Mutating a minibinder against a bacterial ArsR-type helix-turn-helix protein

The surface this binder covers is made of target helices, a patch of strands beside them and a few neighboring loops, with a mix of aliphatic, aromatic and charged side chains. The target is a bacterial HTH arsR-type domain-containing protein, possibly just one domain of it. The binder has 93 residues and faces it with its second and third helices and the loop between them. All structures and binding outcomes here come from a predictive model, not from measurement.

Target sequence: MEEKKKGTFRIKRETHTVSQQVKDNLKAYNKIKKQVIEAMGDEELTIPQIAAKLNMSQPDTLYYVMSLLKFGTVVAAGIDDMDEYYYYKLKK

Starting binder: GPSKLEKKLEKLLEKVEELVEAVDNDDDLDEDDGKAAIAKYDKIFKKAAVVAVNDQKINKRGKKIAEIIEKFFLKLLDLEEKLDEIIEKKLSQ

This is the structural model for those sequences.
Amino acid sequence: MEEKKKGTFRIKRETHTVSQQVKDNLKAYNKIKKQVIEAMGDEELTIPQIAAKLNMSQPDTLYYVMSLLKFGTVVAAGIDDMDEYYYYKLKK
Amino acid sequence: GPSKLEKKLEKLLEKVEELVEAVDNDDDLDEDDGKAAIAKYDKIFKKAAVVAVNDQKINKRGKKIAEIIEKFFLKLLDLEEKLDEIIEKKLSQ
């Protein structure tokens, strides 16, 4: 059966219970969390740059970066005076 | 600008707060109700993420916009966790 949802924001499985849906979302989150961390490495990156590296939509990327920010894995890296996107980096 | 972004995001936040309260007050919540609540949250979250991304592309700044987005989405993620916990608790009863 083909997976219905793209973008990996939250997995919906029409045949699953709500409890399984929540568990699957946590598993998907942890997998993509690792991918975001690996993509960032030692770099200071914007949301569009991370999205491009992972071939992921910008709204999905925003979700994971904000989630990593909530848990302290990611921090704001820079604020510059140019009309550019805000940069994020891994906390170390 | 920032006031317009804040107004859009606050409206979406209010909708999520109302959803969480409605689910919390529903003593007869069943599996279909739980799935519908999660789907409604997902729609609201996606709309908020699109609004934020589009505003950032247009404005291309800067500490104030990033702080508004971060503040809003940290609150929204807290509500997501709360919603998931409430639904799981009610369906396990």

Each design is made from the running best and compared with it. Mutations are always in the binder, and residues belong to the binder unless marked as the target's.

What does K35→D/D42→L do to the starting binder?

Prediction: The calculation strongly disfavors it. K35 in helix 2 donates a hydrogen bond to the backbone of target H16, which a short, negative aspartate cannot do, while D42 has no steady contact. Losing that bond is a plausible cause, but the mutations come together and the model cannot place the mutant reliably.

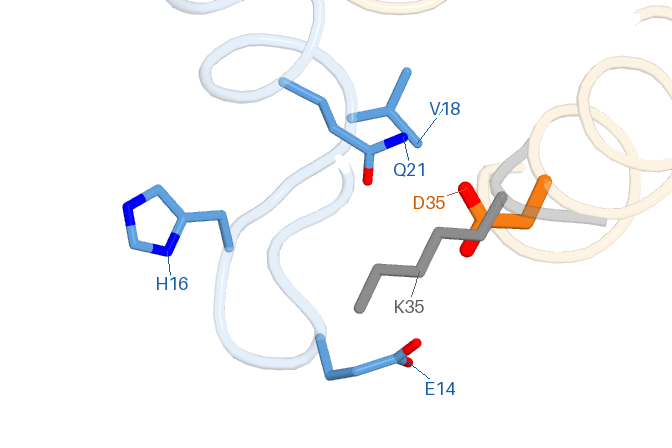
K35→D laid onto the earlier pose near target H16, V18 and Q21, with the old side chain gray, the new one orange and target residues blue. In every panel, a dashed line is a polar contact in that particular model; some don't hold up in repeat predictions, and the text doesn't count them.

How does Q56→L/F73→M compare?

Prediction: It ranks higher and becomes the running best. In helix 3, methionine lies against target L62 and M66 just as phenylalanine did, and position 56 makes no lasting contact before or after. A flexible chain may fit this nonpolar patch better than a ring, though the contacts do not show which mutation helps.

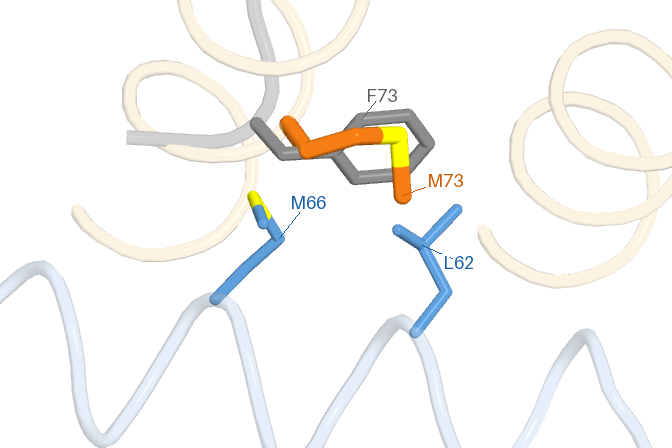
F73→M with target L62 and M66.

What follows from E31→D/M73→F?

Prediction: Predicted binding is reduced. E31 rests on target T17 and V18 and hydrogen-bonds to the latter's backbone; aspartate, one carbon shorter, only grazes them. F73 contacts the same two residues as methionine. Shorter reach at 31 is a likely cost, but the returning ring may contribute.

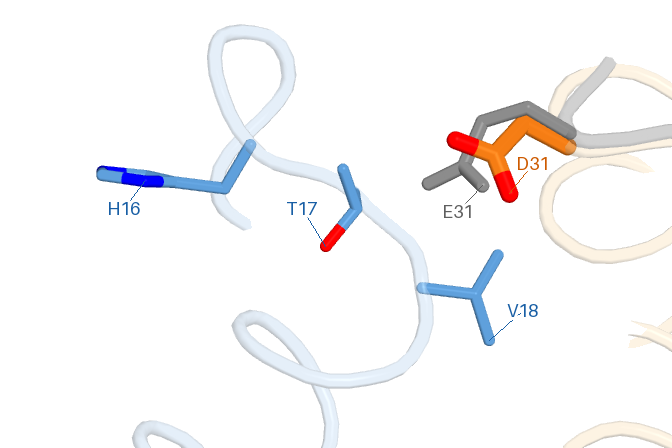
E31→D with target H16, T17 and V18.

How does K35→E/A49→W/E70→V/M73→W fare?

Prediction: It ranks far lower, and no dependable pose emerges. The mutations remove the hydrogen bonds from K35 to the target H16 backbone and from E70 to target Y88. They also put the bulkiest side chain where A49 meets target P59 and where M73 meets target L62 and M66. Lost bonds or crowding could each be responsible.

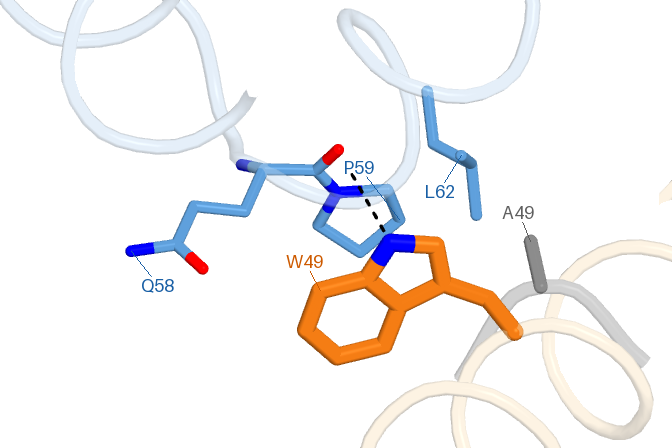
A49→W with target Q58, P59 and L62.

What is the effect of K60→L/A66→E/L77→Y/E80→D?

Prediction: Predicted binding is greatly reduced, and the binder's position becomes uncertain. K60 in the loop hardly reaches the target, but A66 sits against target Y86, L77 covers target Y63, M66 and S67, and E80 hydrogen-bonds to target Y63. Enlarging two packed side chains and shortening a bonding one may all hurt; the blame cannot be divided.

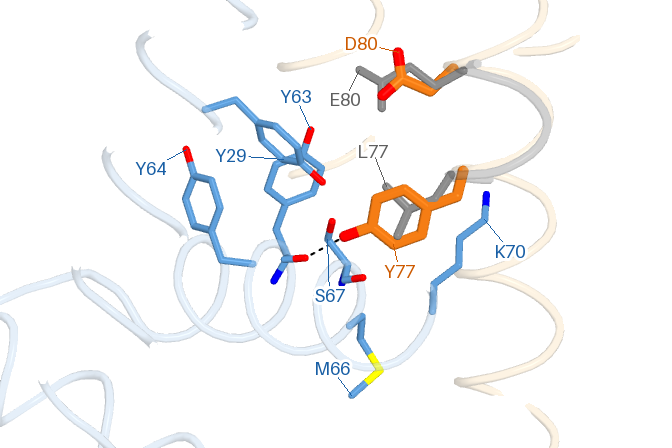
L77→Y and E80→D with target Y63, M66, S67 and K70.

Where does E31→M/K63→L rank?

Prediction: It ranks lower. L63 keeps the lysine's contacts with target I79 and Y86, but M31 has no carboxylate to bond with the target V18 backbone and loses steady contact. The pose shifts, K35 loses its bond to target H16, and L91 leaves target V18. Together with the aspartate result, this suggests that E31 holds this end in place through both length and polarity.

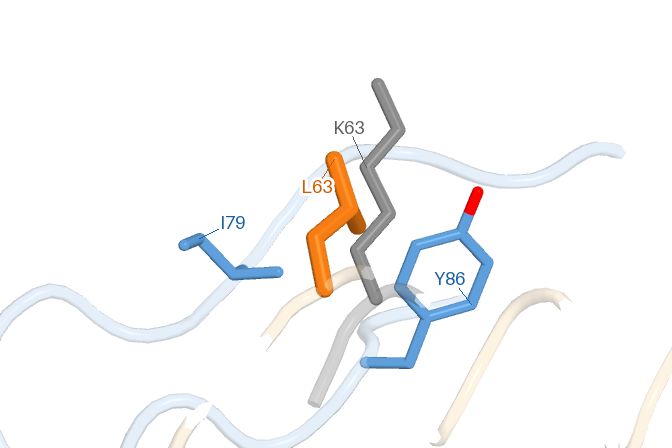
K63→L with target I79 and Y86.

What does E88→L do on its own?

Prediction: The calculation favors it, and it is carried forward. The glutamate, late in helix 3, only brushes target S19 and V22, whereas leucine settles against target V18, S19 and V22. Two exposed valines offer nothing to a charge, so the gain probably comes from covering them with a nonpolar side chain.

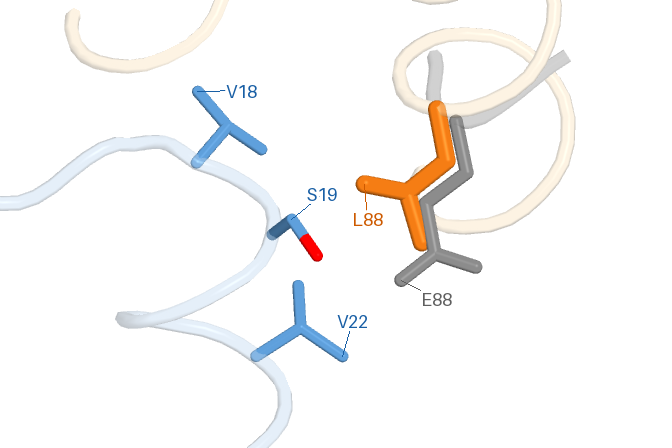
E88→L with target V18, S19 and V22.

What happens with N59→H/A66→I/E70→K/L74→E?

Prediction: The design is heavily disfavored and has no trustworthy pose. N59 is peripheral, but the other mutations alter neighboring turns of helix 3. Isoleucine adds bulk by target Y86, lysine replaces a glutamate that touches target M66 and L69 and bonds to target Y88, and an acid replaces the leucine lying on target K70. No one cause can be singled out.

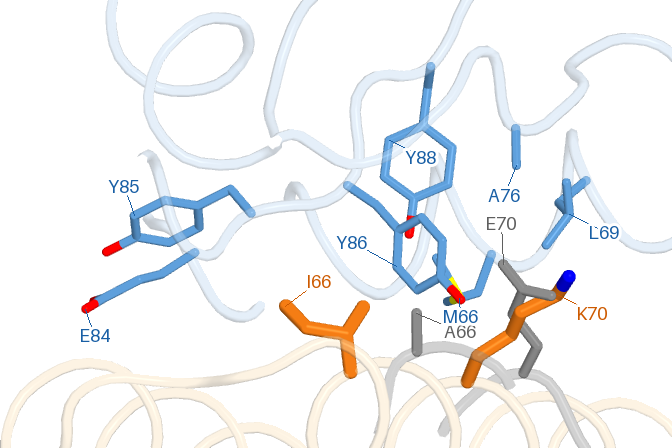
E70→K and A66→I with target M66, L69, Y86 and Y88.

How does K46→P affect the design?

Prediction: Predicted binding is reduced. K46 forms a salt bridge with target D60 in the starting binder but only skims it in the running best, and proline has no steady contact. So little is lost at the interface that the likelier cost is to helix 2, since proline lacks the backbone NH that a helix relies on.

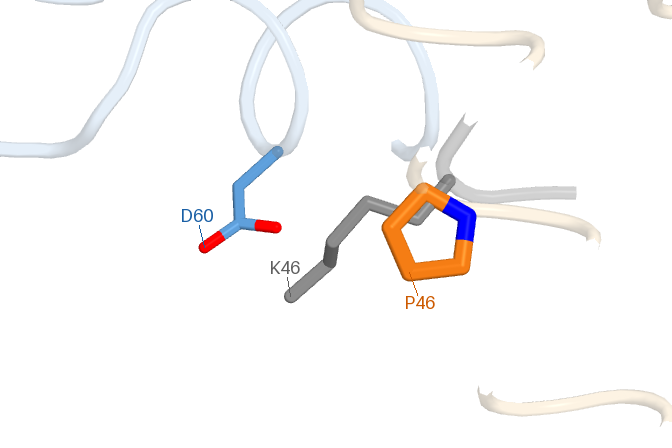
K46→P with target D60.

What comes of E70→K/E81→L?

Prediction: It ranks much lower. Lysine at 70 still touches target L69 but gives up target M66 and the hydrogen bond to target Y88. L81 loses the glutamate's salt bridge to target K70. Both mutations make the binder more positive near that target lysine, which may explain the drop.

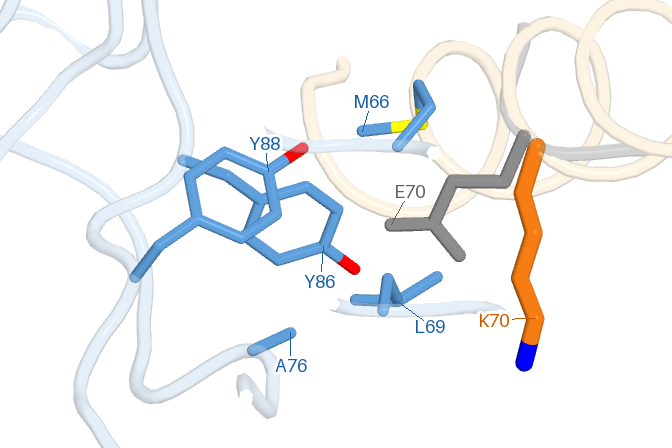
E70→K with target M66, L69 and Y88.

How does A66→L alone compare?

Prediction: The calculation disfavors it by a wide margin. Alanine touches only target Y86, while leucine reaches target I79 and Y85 as well, and E70 loses its bond to target Y88. More contact need not mean a better fit: the larger side chain probably wedges helix 3 out of its place against the target's strands.

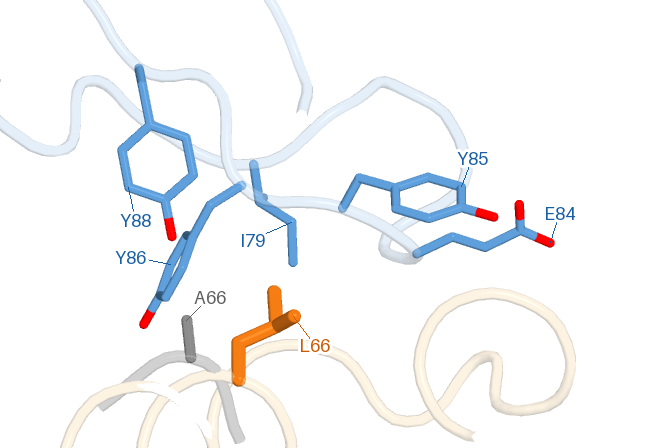
A66→L with target I79, Y85, Y86 and Y88.

What is the result of L74→F/D84→E?

Prediction: Predicted binding is improved, giving a new running best. F74 spans target L69 and K70, where leucine touched only the lysine, and the longer E84 rests on target V22, which aspartate scarcely reached. L77 also gains contact with target K70. Either extension could supply the benefit, which comes despite the loss of the E81 salt bridge to target K70.

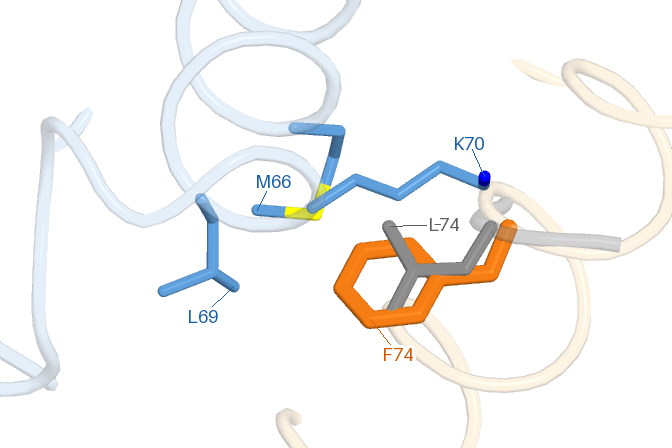
L74→F with target M66, L69 and K70.

What does R61→K do?

Prediction: The ranking is essentially unchanged, and R61 stays. Both side chains in this loop position are positive and only graze target E84, so the exchange alters little that the target meets.

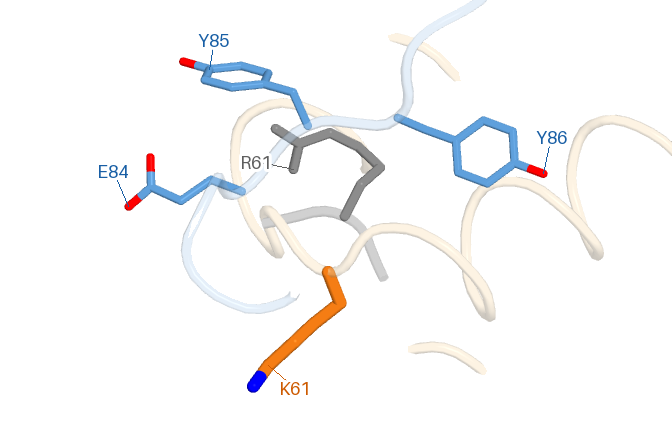
R61→K with target E84, Y85 and Y86.

How does G62→A/L77→F fare?

Prediction: It ranks lower. At the start of helix 3, glycine just brushes target I79, while alanine lies against target Y85. F77 contacts the same target residues as leucine: Y63, M66, S67 and K70. The contacts do not explain the loss, though a ring may be too bulky here, as the earlier tyrosine may have been.

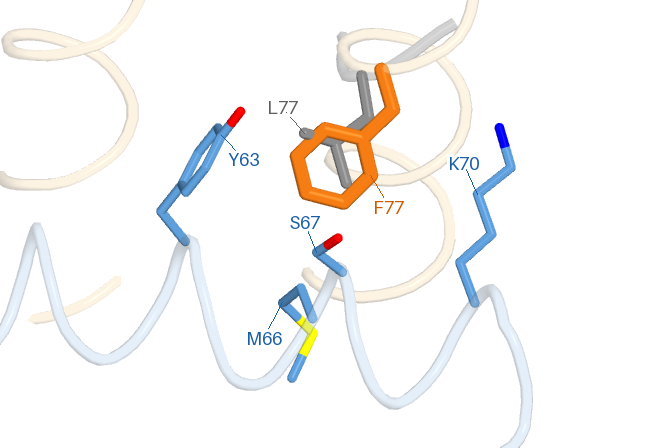
L77→F with target Y63, M66, S67 and K70.

What follows from A49→Q/V53→I/R61→N/D78→N?

Prediction: Predicted binding is sharply reduced, with no reliable placement of the binder. Glutamine brings a polar group to target P59, isoleucine enlarges a valine already fitted against target Q58, P59 and L62, and N78 removes the charge that pairs with target K70. R61 has little contact to lose. The separate effects remain unknown.

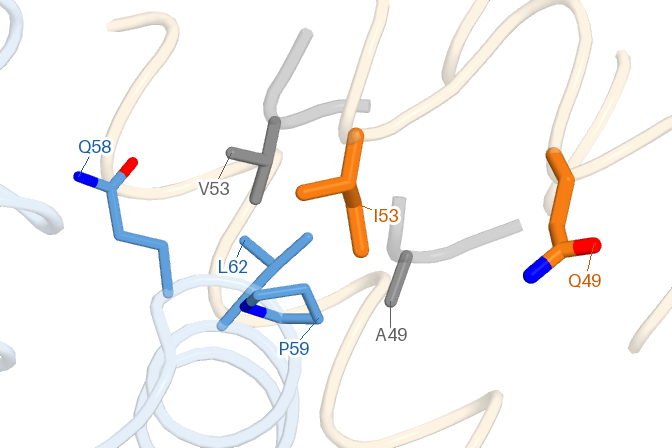
V53→I and A49→Q laid onto the earlier pose near target Q58, P59 and L62.

Where does V50→A/E84→V rank?

Prediction: It ranks about level with the running best and is not kept. A50 largely withdraws from target P59, V84 touches target V22 as the glutamate did, and M73 loses target L62. Both positions may be tolerant, or a gain may offset a loss.

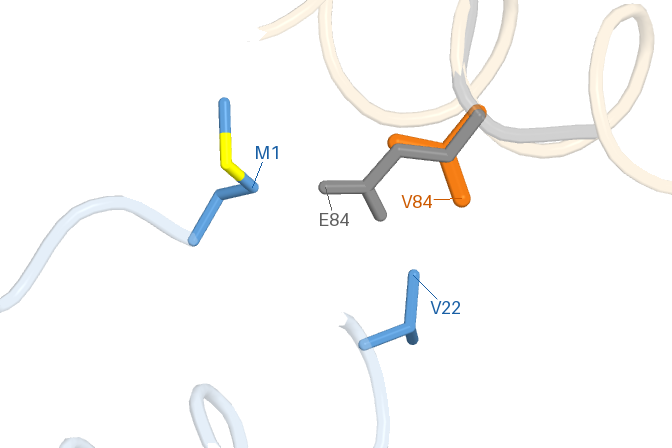
E84→V with target M1 and V22.

What happens with E70→T/I87→M?

Prediction: The calculation disfavors it. The short threonine keeps target M66 but reaches neither target L69 nor target Y88. M87 stays on target V18, although L88 loses that contact and K35 loses target T17. New contacts, including an E80 hydrogen bond to target Y63, apparently do not compensate; either mutation may be responsible.

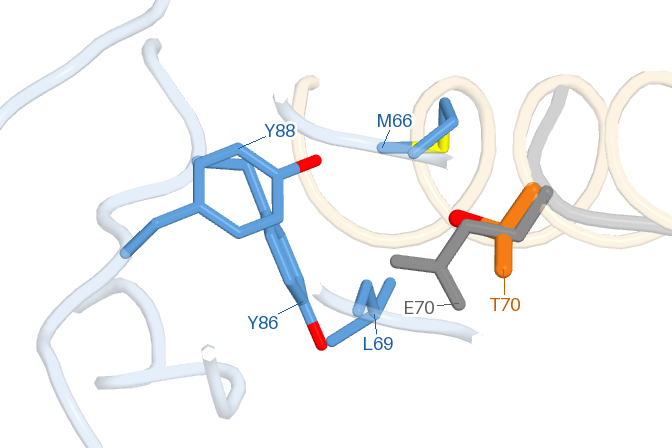
E70→T with target M66, L69 and Y88.

How does F45→M/A49→L/D55→A/G62→A compare?

Prediction: It ranks higher and takes over as the running best. L49 extends from target P59 to target L62 and Y63, and M45 keeps the phenylalanine's contact with target Y63. Position 55 has no steady contact either way. A62 lies against target E84 and Y85, and the backbones of A62 and K63 hydrogen-bond to target D83. E80 bonds to target Y63, while E70 loses target M66 and Y88 and M73 loses target L62.

Leucine plausibly fills a nonpolar space that suits neither tryptophan nor glutamine, but no mutation is isolated. G62→A has now appeared in both a favored and a disfavored design, so its own worth is uncertain.

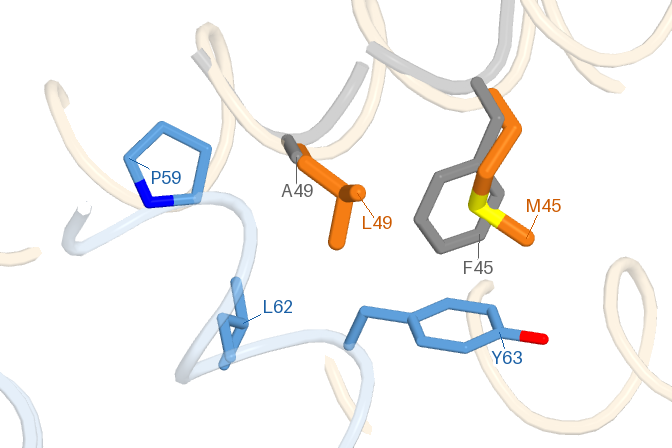
A49→L and F45→M with target P59, L62 and Y63.

What is the effect of I38→V/A66→I?

Prediction: Predicted binding is reduced. V38 gives up the isoleucine's faint contact with target V18 and Q21. I66 adds target Y88 to its contact with target Y86, and E70 regains target M66 and its bond to target Y88. However, K63 loses target D83 and Y86, and E84 leaves target V22. As with leucine, bulk at 66 seems to disturb its neighbors' fit.

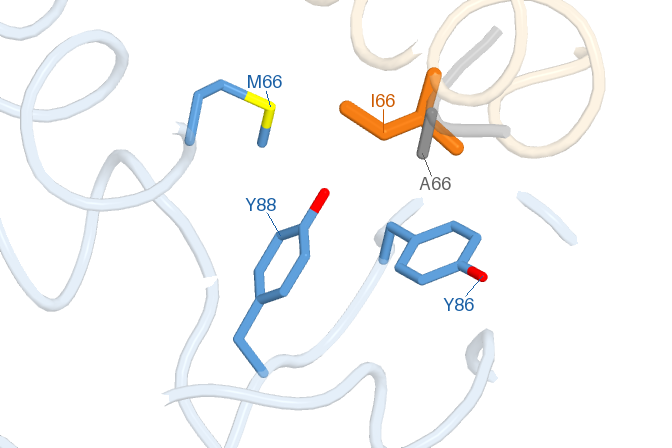
A66→I with target M66, Y86 and Y88.

The best design overall carries F45→M/A49→L/D55→A/Q56→L/G62→A/F73→M/L74→F/D84→E/E88→L. It ranks far above the starting binder, and its interface is predicted with confidence.

Final binder: GPSKLEKKLEKLLEKVEELVEAVDNDDDLDEDDGKAAIAKYDKIMKKALVVAVNALKINKRAKKIAEIIEKFMFKLLDLEEKLEEIILKKLSQ

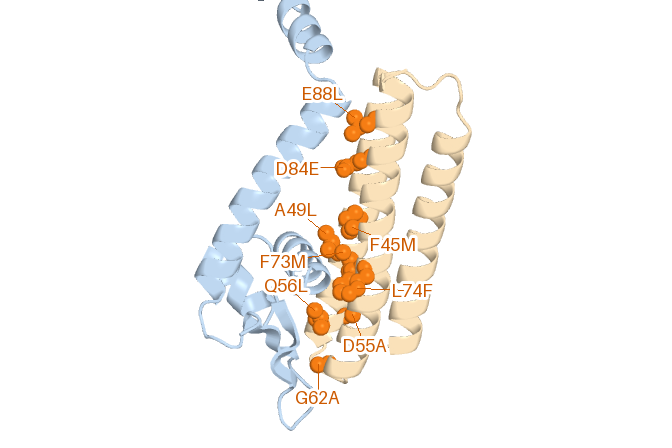
The final complex, with the target pale blue, the binder pale orange and side chains that differ from the start as orange spheres.

The predictions favor a binder that covers the target's nonpolar helical face with medium-sized side chains: M45, L49 and V53 around target P59, L62 and Y63, M73 on target M66, and L77 on target Y63, S67 and K70. A ring is accommodated at 74, over target L69 and K70. At the patch formed by target V18 and V22, the calculation prefers leucine to glutamate at 88, alongside I87 and L91.

The favored designs also keep their polar contacts: E31 and K35 to the backbone of target V18 and H16, and D78 to target K70. The best adds backbone bonds from positions 61 to 63 to target D83, and E80 bonds to target Y63. Glutamate ranks above every replacement tried at 70, always in combination with other mutations, although its bond to target Y88 appears dispensable.

The clearest things to avoid, by these predictions, are a side chain larger than alanine at 66, facing target Y86, and proline at 46 in helix 2. Less certainly, the calculation disfavors rings at 73 and 77, tryptophan or glutamine at 49, acids at 35, and a shorter or nonpolar residue at 31.